Biochemist: A phenylalanine on one of the target's helices stands out in this site, lying against both helices of a 94-residue minibinder. The target is a thioredoxin family protein from Fulvivirga.

Its sequence is: MSKFQELINGNKPVLVDFFSSIAGSGRSRDPLLNELKTEMGEKARIVRVNVDNNKHAAFTYGVNGVPTFILFKSGQVQWKHFGKTAKDEVSAILNQFV

The starting binder is: SKFLDYIRRVIKEFKKLFDELFKKLKKGEDPKETIDEIKDLAENFKLSLEIALEALKNPPPEPVNFTVLVPGGSYTVTSSPSGTTVTVTYTPDN

Structure prediction before any mutation:
Amino acid sequence: MSKFQELINGNKPVLVDFFSSIAGSGRSRDPLLNELKTEMGEKARIVRVNVDNNKHAAFTYGVNGVPTFILFKSGQVQWKHFGKTAKDEVSAILNQFV
Amino acid sequence: SKFLDYIRRVIKEFKKLFDELFKKLKKGEDPKETIDEIKDLAENFKLSLEIALEALKNPPPEPVNFTVLVPGGSYTVTSSPSGTTVTVTYTPDN
């Protein structure tokens, strides 16, 4: 089992930010993710995957553009969103699976 | 074929998104910002096609690296091509 599979099959919800250093420019998600990692602490995992180096994984999880959030719980996709989103919306969804 | 079905879906989805931005451009509220959004969408379309081309290869289905954000820093996990070696690198926020 890959390290990524071990992570998403754990007992905590895992939010994955699929991003590109090349495409999907202009709107940094760093402030949103920094707030989330502090807010969630050990209750959830906040993960980033660079699709430029992981195109096969992007295809596997149906990532058709960046930024895309995918929320996993117990190895299952619970929520997927392409494009801009508000921190409070992501936080509310994460807290449903804590 | 699975590749052609994926390409058809990508083209259809991005056409819908470009049409939405065109409607916004017709309203004329902020044409410079809307053009920037169209440029960004075009780069995402290119990325989606590149993802499809890479998927034609015989790839691992999972990320070969990913970064876990924690309070105070982050950990980057990298797997070797064979999957037998895993490197974990910590980067503090400072």
């Amino acid at each position: 089992m890959s390290k990524f599979q071990e992570l998403i099959n754990g007992n905590k919800p895992v939010l994955v930010d699929f991003f590109s250093s090349i495409a999907g420019s202009g709107r940094s998600r760093d402030p949103l993710l920094n707030e989330l990692k502090t807010e969630m602490g050990e209750k959830a995992r906040i993960v980033r995957v660079n699709v430029d180096n992981n195109k096969h994984a992007a295809f596997t999880y149906g990532v058709n553009g960046v930024p895309t959030f995918i929320l996993f719980k117990s190895g299952q996709v619970q929520w997927k969103h392409f494009g801009k989103t508000a921190k409070d919306e992501v936080s509310a969804i994460l807290n449903q699976f804590v | 074929s699975k590749f052609l079905d994926y390409i058809r879906r990508v083209i259809k989805e991005f056409k819908k998104l470009f049409d939405e931005l065109f409607k916004k451009l017709k309203k004329g509220e902020d044409p410079k910002e809307t053009i920037d959004e169209i440029k960004d969408l075009a780069e995402n379309f290119k990325l989606s096609l590149e993802i499809a081309l890479e998927a034609l290869k015989n790839p691992p289905p999972e990320p070969v690296n990913f970064t876990v954000l924690v309070p105070g820093g982050s950990y980057t996990v990298t797997s070797s091509p064979s999957g037998t070696t895993v490197t974990v690198t910590y980067t503090p926020d400072n």

Structural biologist: The structures we are discussing are computational predictions, and each outcome is a computed assessment of the interface, with nothing measured.

Biochemist: What does Asp40→His do in the binder's second helix?

Structural biologist: Predicted binding is unchanged. Asp40 touches target Gly24 and hydrogen-bonds to the backbone of target Ser25. Histidine finds no lasting partner, so those contacts seem dispensable. The start remains the working design.

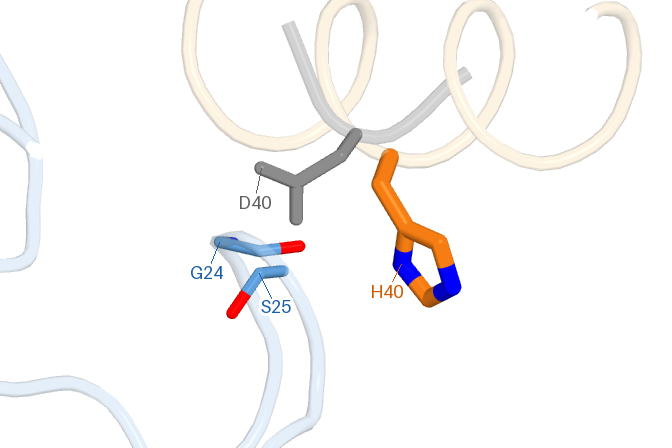
Asp40→His beside target Gly24 and Ser25, with the old side chain gray, the new one orange and target residues blue. Dashes in these pictures mark polar contacts in a single prediction; only those that persist from model to model count as bonds in the text.

Biochemist: And Tyr6→Phe/Glu62→Leu/Val64→Glu, in the first helix and the long loop?

Structural biologist: That candidate ties in silico and is set aside. Phe6 trades a hydrogen bond to target Asn64 for broader packing, while Leu62 still touches target Gln5 and Tyr61 but cannot hydrogen-bond to them. Glu64 preserves the backbone bond to target Asn54.

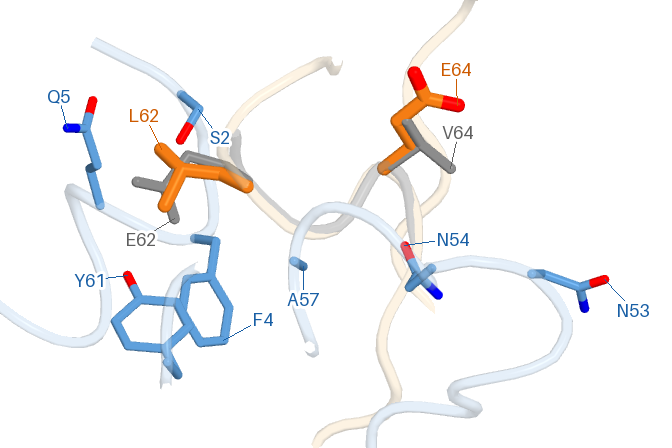
Glu62→Leu/Val64→Glu, with target residues including Gln5, Asn54 and Tyr61.

Biochemist: What about Gly73→Asp, in the second strand?

Structural biologist: It scores about the same, so glycine stays. The glycine backbone hydrogen-bonds to target Lys37, whereas aspartate only grazes that lysine despite their opposite charges.

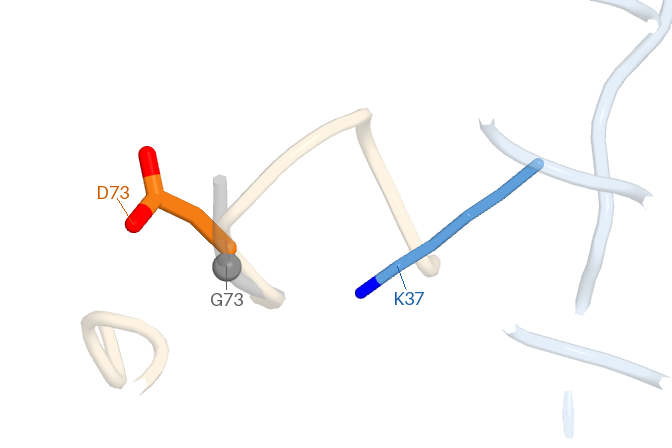
Gly73→Asp near target Lys37.

Biochemist: And Ser79→Glu, along the same strand?

Structural biologist: Predicted binding is improved, and this becomes the working design. Serine hardly reaches target Lys3, but the longer glutamate hydrogen-bonds to its backbone and rests against target Ser2, which may explain the gain. Binder Val64 also settles onto target Phe4, Val49 and Ala57, though it does that with Gly73→Asp too, without benefit.

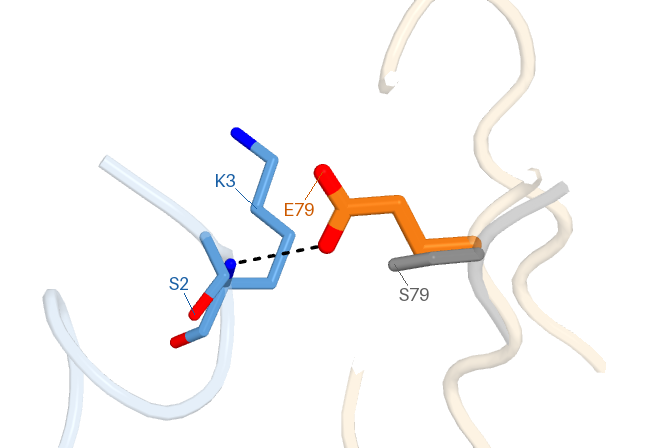
Ser79→Glu with target Ser2 and Lys3.

Biochemist: How does Glu13→Gln/Ala55→Gly/Glu79→Arg compare?

Structural biologist: It is level by the score and is not kept. In the first helix, Gln13 gains a hydrogen bond to the target's Asn64 backbone and touches its Phe82. In the second, Gly55 lacks the methyl that meets target Phe59, and Arg79 loses the glutamate's contacts. Gains and losses may cancel.

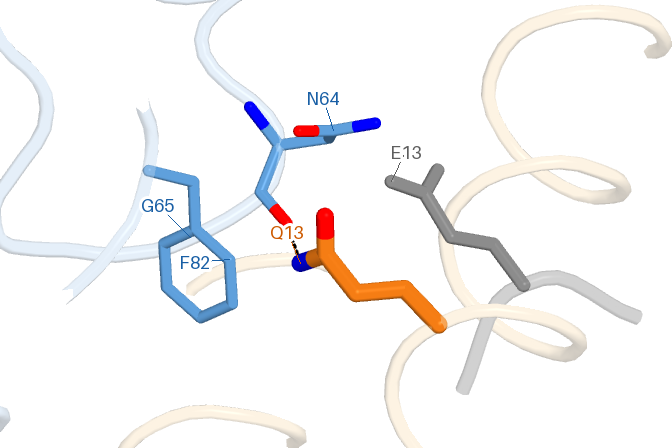
Glu13→Gln with target Asn64, Gly65 and Phe82.

Biochemist: What of Asn44→Leu/Val68→Ile, in the second helix and first strand?

Structural biologist: It underperforms in silico and is dropped. The Asn44 amide hydrogen-bonds to the backbone of target Val66, where leucine can only pack. Ile68, like valine, scarcely meets the target. The lost bond is a plausible cause, but neither edit is isolated.

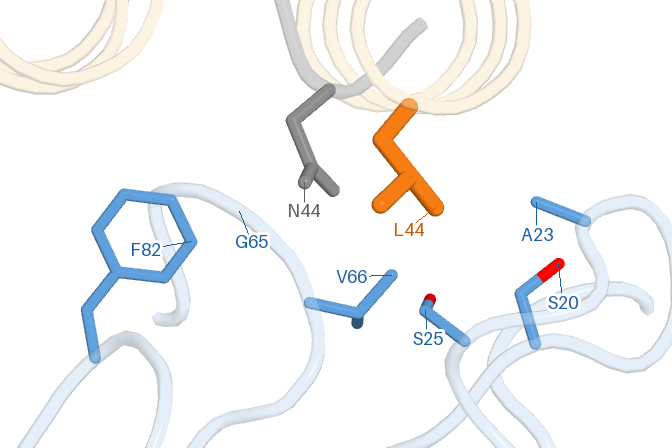
Asn44→Leu among target residues including Ala23, Gly65, Val66 and Phe82.

Biochemist: And Leu69→Ile, in the first strand?

Structural biologist: Predicted binding holds steady, and leucine stays. Both pair with target Ile46 through the backbone, while the side chain shifts its packing from the target's Leu33 to its Arg48. The binder also loses hydrogen bonds and a salt bridge to target Lys37, at no evident cost.

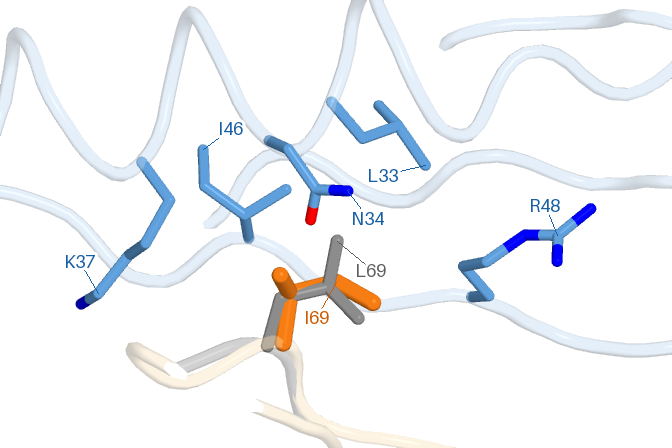
Leu69→Ile with target Leu33, Lys37, Ile46 and Arg48.

Biochemist: What happens with Pro63→Leu, in the loop?

Structural biologist: It is predicted to bind more weakly, so proline stays. Pro63 only brushes target Asn54 in the working design. Leucine takes over the target's Phe4, Val49 and Ala57 patch and displaces binder Val64. That exchange, or the loss of proline's rigidity, may be the cost.

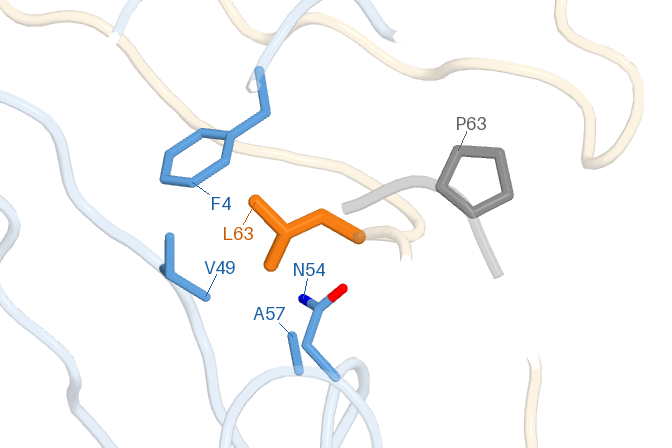
Pro63→Leu with target Phe4, Val49, Asn54 and Ala57.

Biochemist: And Glu54→Asp/Phe66→Tyr, in the second helix and first strand?

Structural biologist: That candidate is inferior by the score and is discarded. Asp54 still lies against target Lys55. Tyr66 adds hydrogen bonds to the target backbone at Lys3 and Phe4 but loses target Leu7, and binder Val64 leaves its patch. A hydroxyl may suit this largely nonpolar spot poorly, although the edits come together.

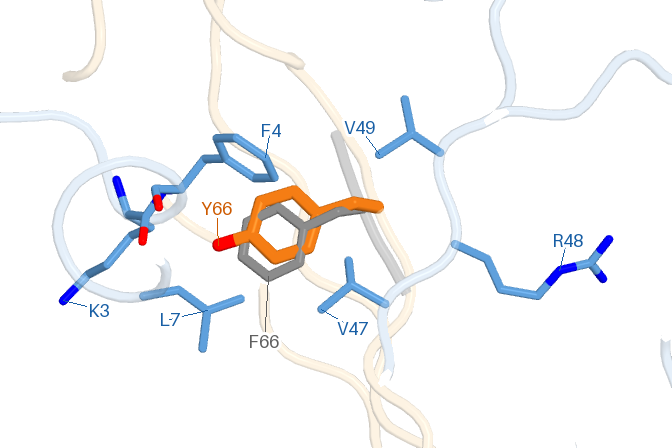
Phe66→Tyr with target residues including Lys3, Phe4, Leu7 and Val47.

Biochemist: How about Tyr6→Phe/Val68→Ile/Val86→Ala?

Structural biologist: Predicted binding is unchanged, as is the working design. Phe6 again swaps a hydrogen bond for packing, Ile68 reaches target Leu7, and Ala86 in the third strand still touches target Lys3. Ile68 being tolerated here adds to the suspicion about Leu44 earlier.

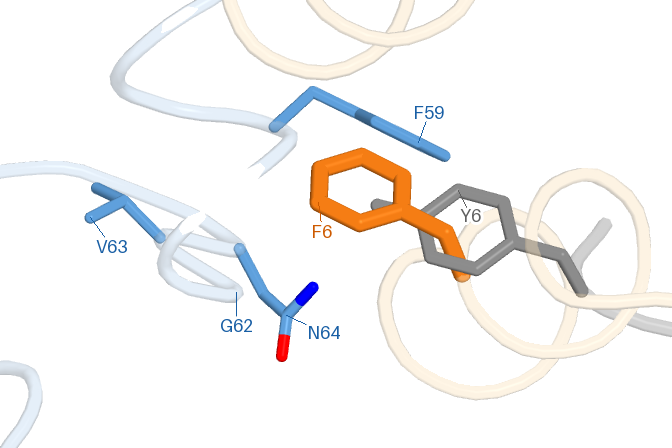
Tyr6→Phe with target Phe59, Gly62, Val63 and Asn64.

Biochemist: And Pro59→Glu/Glu62→Leu, both in the loop?

Structural biologist: It outperforms the working design in silico and replaces it. Pro59 only skims target His56, Glu62 has no stable partner at this stage, and neither new residue finds one. The contacts do not explain this gain.

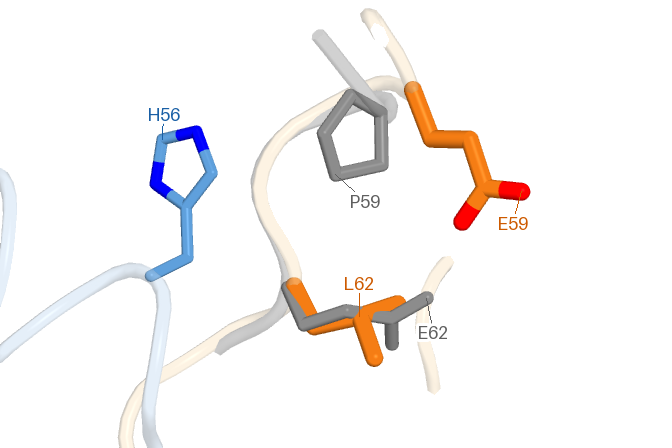
Pro59→Glu/Glu62→Leu with target His56.

Biochemist: What does Val10→His/Ala55→Ile do, with an edit in each helix?

Structural biologist: Predicted binding is reduced, and neither is kept. His10 loses valine's faint contact with target Asn64. Ile55 meets target Phe59 as alanine does, but binder Tyr6 comes off that ring. The branched isoleucine may crowd it, though the histidine could also be responsible.

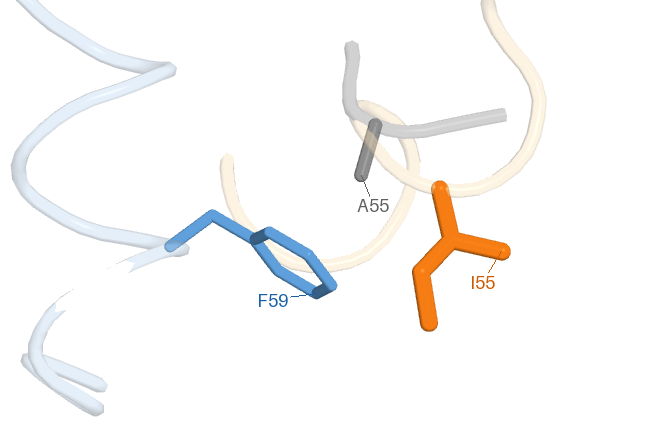
Ala55→Ile beside target Phe59.

Biochemist: And Glu54→Met by itself?

Structural biologist: It is comparable by the score and is not adopted. Methionine keeps the contact with target Lys55 and adds target His56, suggesting that a negative charge is not essential here.

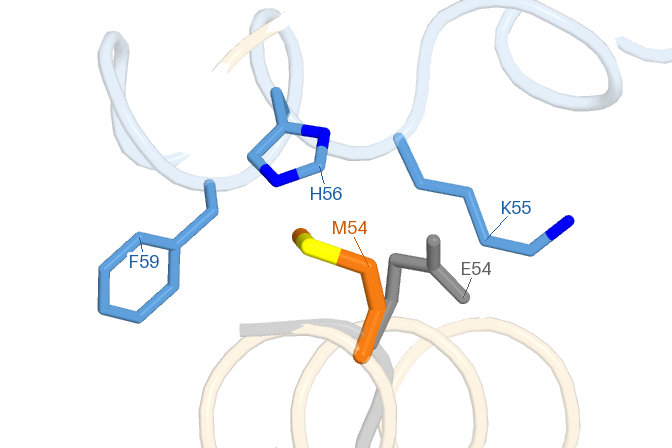
Glu54→Met with target Lys55, His56 and Phe59.

Biochemist: What about Val77→Ile, in the second strand?

Structural biologist: It is predicted to bind about as tightly, so valine stays. Either side chain rests on target Lys3, and the extra carbon finds no new partner.

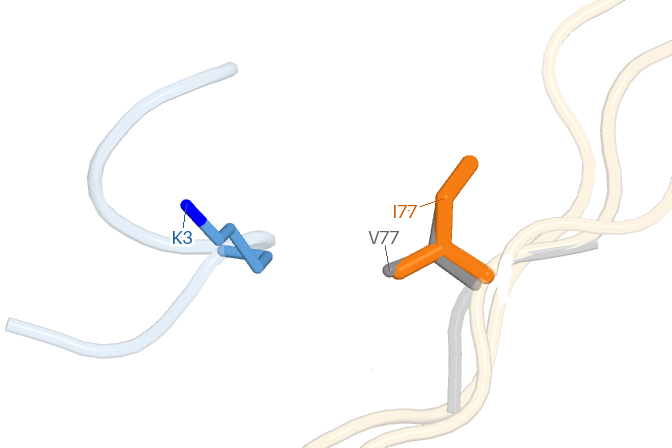
Val77→Ile beside target Lys3.

Biochemist: And Glu54→Asp/Ala55→Tyr/Asn65→Ala?

Structural biologist: That candidate is superior by the score and becomes the working design. The partners stay the same: Asp54 meets target Lys55, Tyr55 meets target Phe59, and the loop's Ala65 bonds to target Asn54 through its backbone. An aromatic ring may cover the phenylalanine better than a methyl does, but no single edit can take the credit.

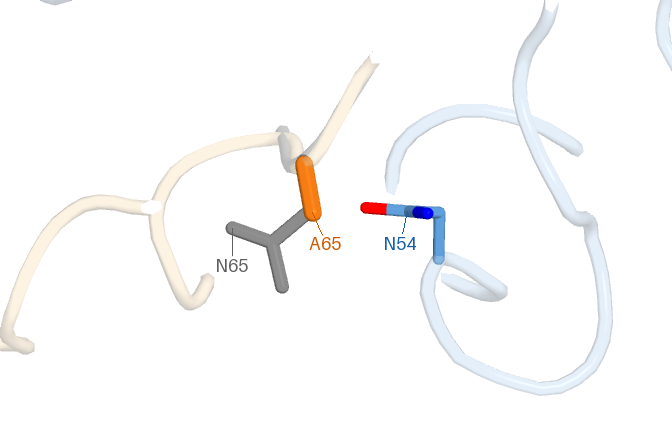
Asn65→Ala beside target Asn54.

Biochemist: How does Arg9→Thr/Val77→Glu/Val86→Trp fare?

Structural biologist: Predicted binding is greatly reduced, so it is dropped. In the first helix, Thr9 removes a positive charge near target Lys80 but forfeits arginine's hydrogen bond to target Asn64. Glu77 loses valine's contact with target Lys3, while bulky Trp86 still touches that lysine. Any of these could contribute.

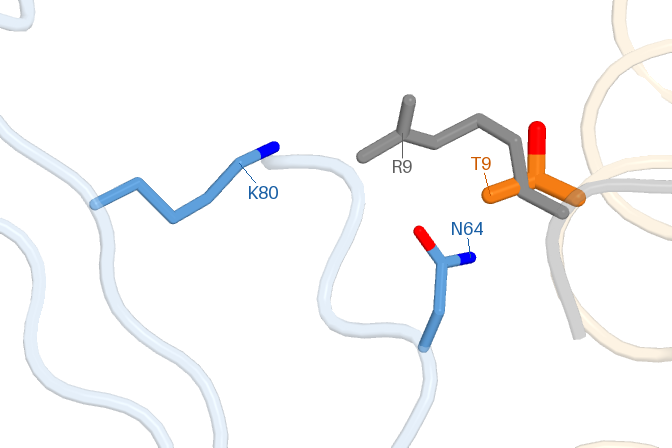
Arg9→Thr with target Asn64 and Lys80.

Biochemist: And Asp54→Glu/Glu79→Ala?

Structural biologist: It underperforms by a wide margin in silico and is rejected. Glu54 reaches beyond target Lys55 to the neighboring His56 and Phe59, while Ala79 loses both packing and the hydrogen bond at target Lys3. I suspect that loss, since Ser79→Glu helps alone. Still, the Arg79 candidate loses the bond too and ties, so the accompanying edits may matter.

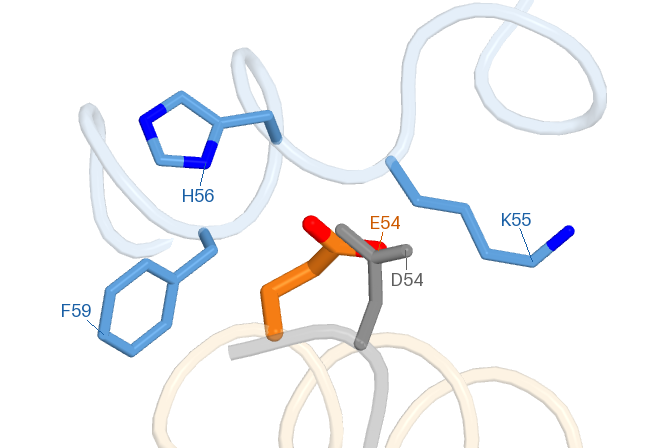
Asp54→Glu with target Lys55, His56 and Phe59.

Biochemist: Which design comes out best overall?

Structural biologist: The one carrying Glu54→Asp/Ala55→Tyr/Pro59→Glu/Glu62→Leu/Asn65→Ala/Ser79→Glu. It is far superior to the start by the score, and its interface is predicted with confidence.

Its sequence is: SKFLDYIRRVIKEFKKLFDELFKKLKKGEDPKETIDEIKDLAENFKLSLEIALDYLKNEPPLPVAFTVLVPGGSYTVTESPSGTTVTVTYTPDN

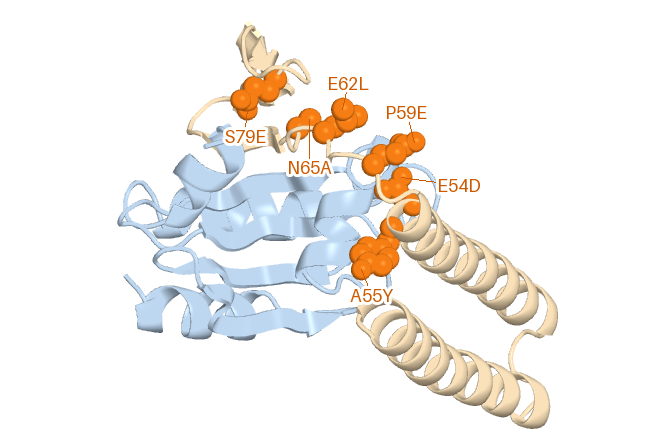
The final complex, with the target pale blue, the binder pale orange and side chains that differ from the start as orange spheres.

Biochemist: So what does this target want from a binder?

Structural biologist: The predictions favor nonpolar packing together with hydrogen bonds to the target's backbone. On the binder's helices, aromatic Tyr6 and Tyr55 join Ile51 around target Phe59, Leu47 covers target Val51 and Val66, and Phe14 and Leu17 meet target Phe82. Polar side chains suit binder positions 44 and 48, which bond to the target backbone, and position 9, where arginine bonds to target Asn64.

In the binder's loop and sheet, they favor nonpolar Val64 and Phe66 against target Phe4, with Thr67 and Leu69 pairing backbone to backbone with target Arg48 and Ile46. Around target Lys3, they favor a binder with glutamate at 79 and modest aliphatic side chains at 77 and 86.

They argue against leucine at binder position 63. Less certainly, because these come with other edits, they disfavor Leu44, Tyr66, His10, Ile55, Thr9, Glu77, Trp86 and Ala79. Extra contacts, or an acid placed near a target lysine, do not by themselves ensure tighter predicted binding.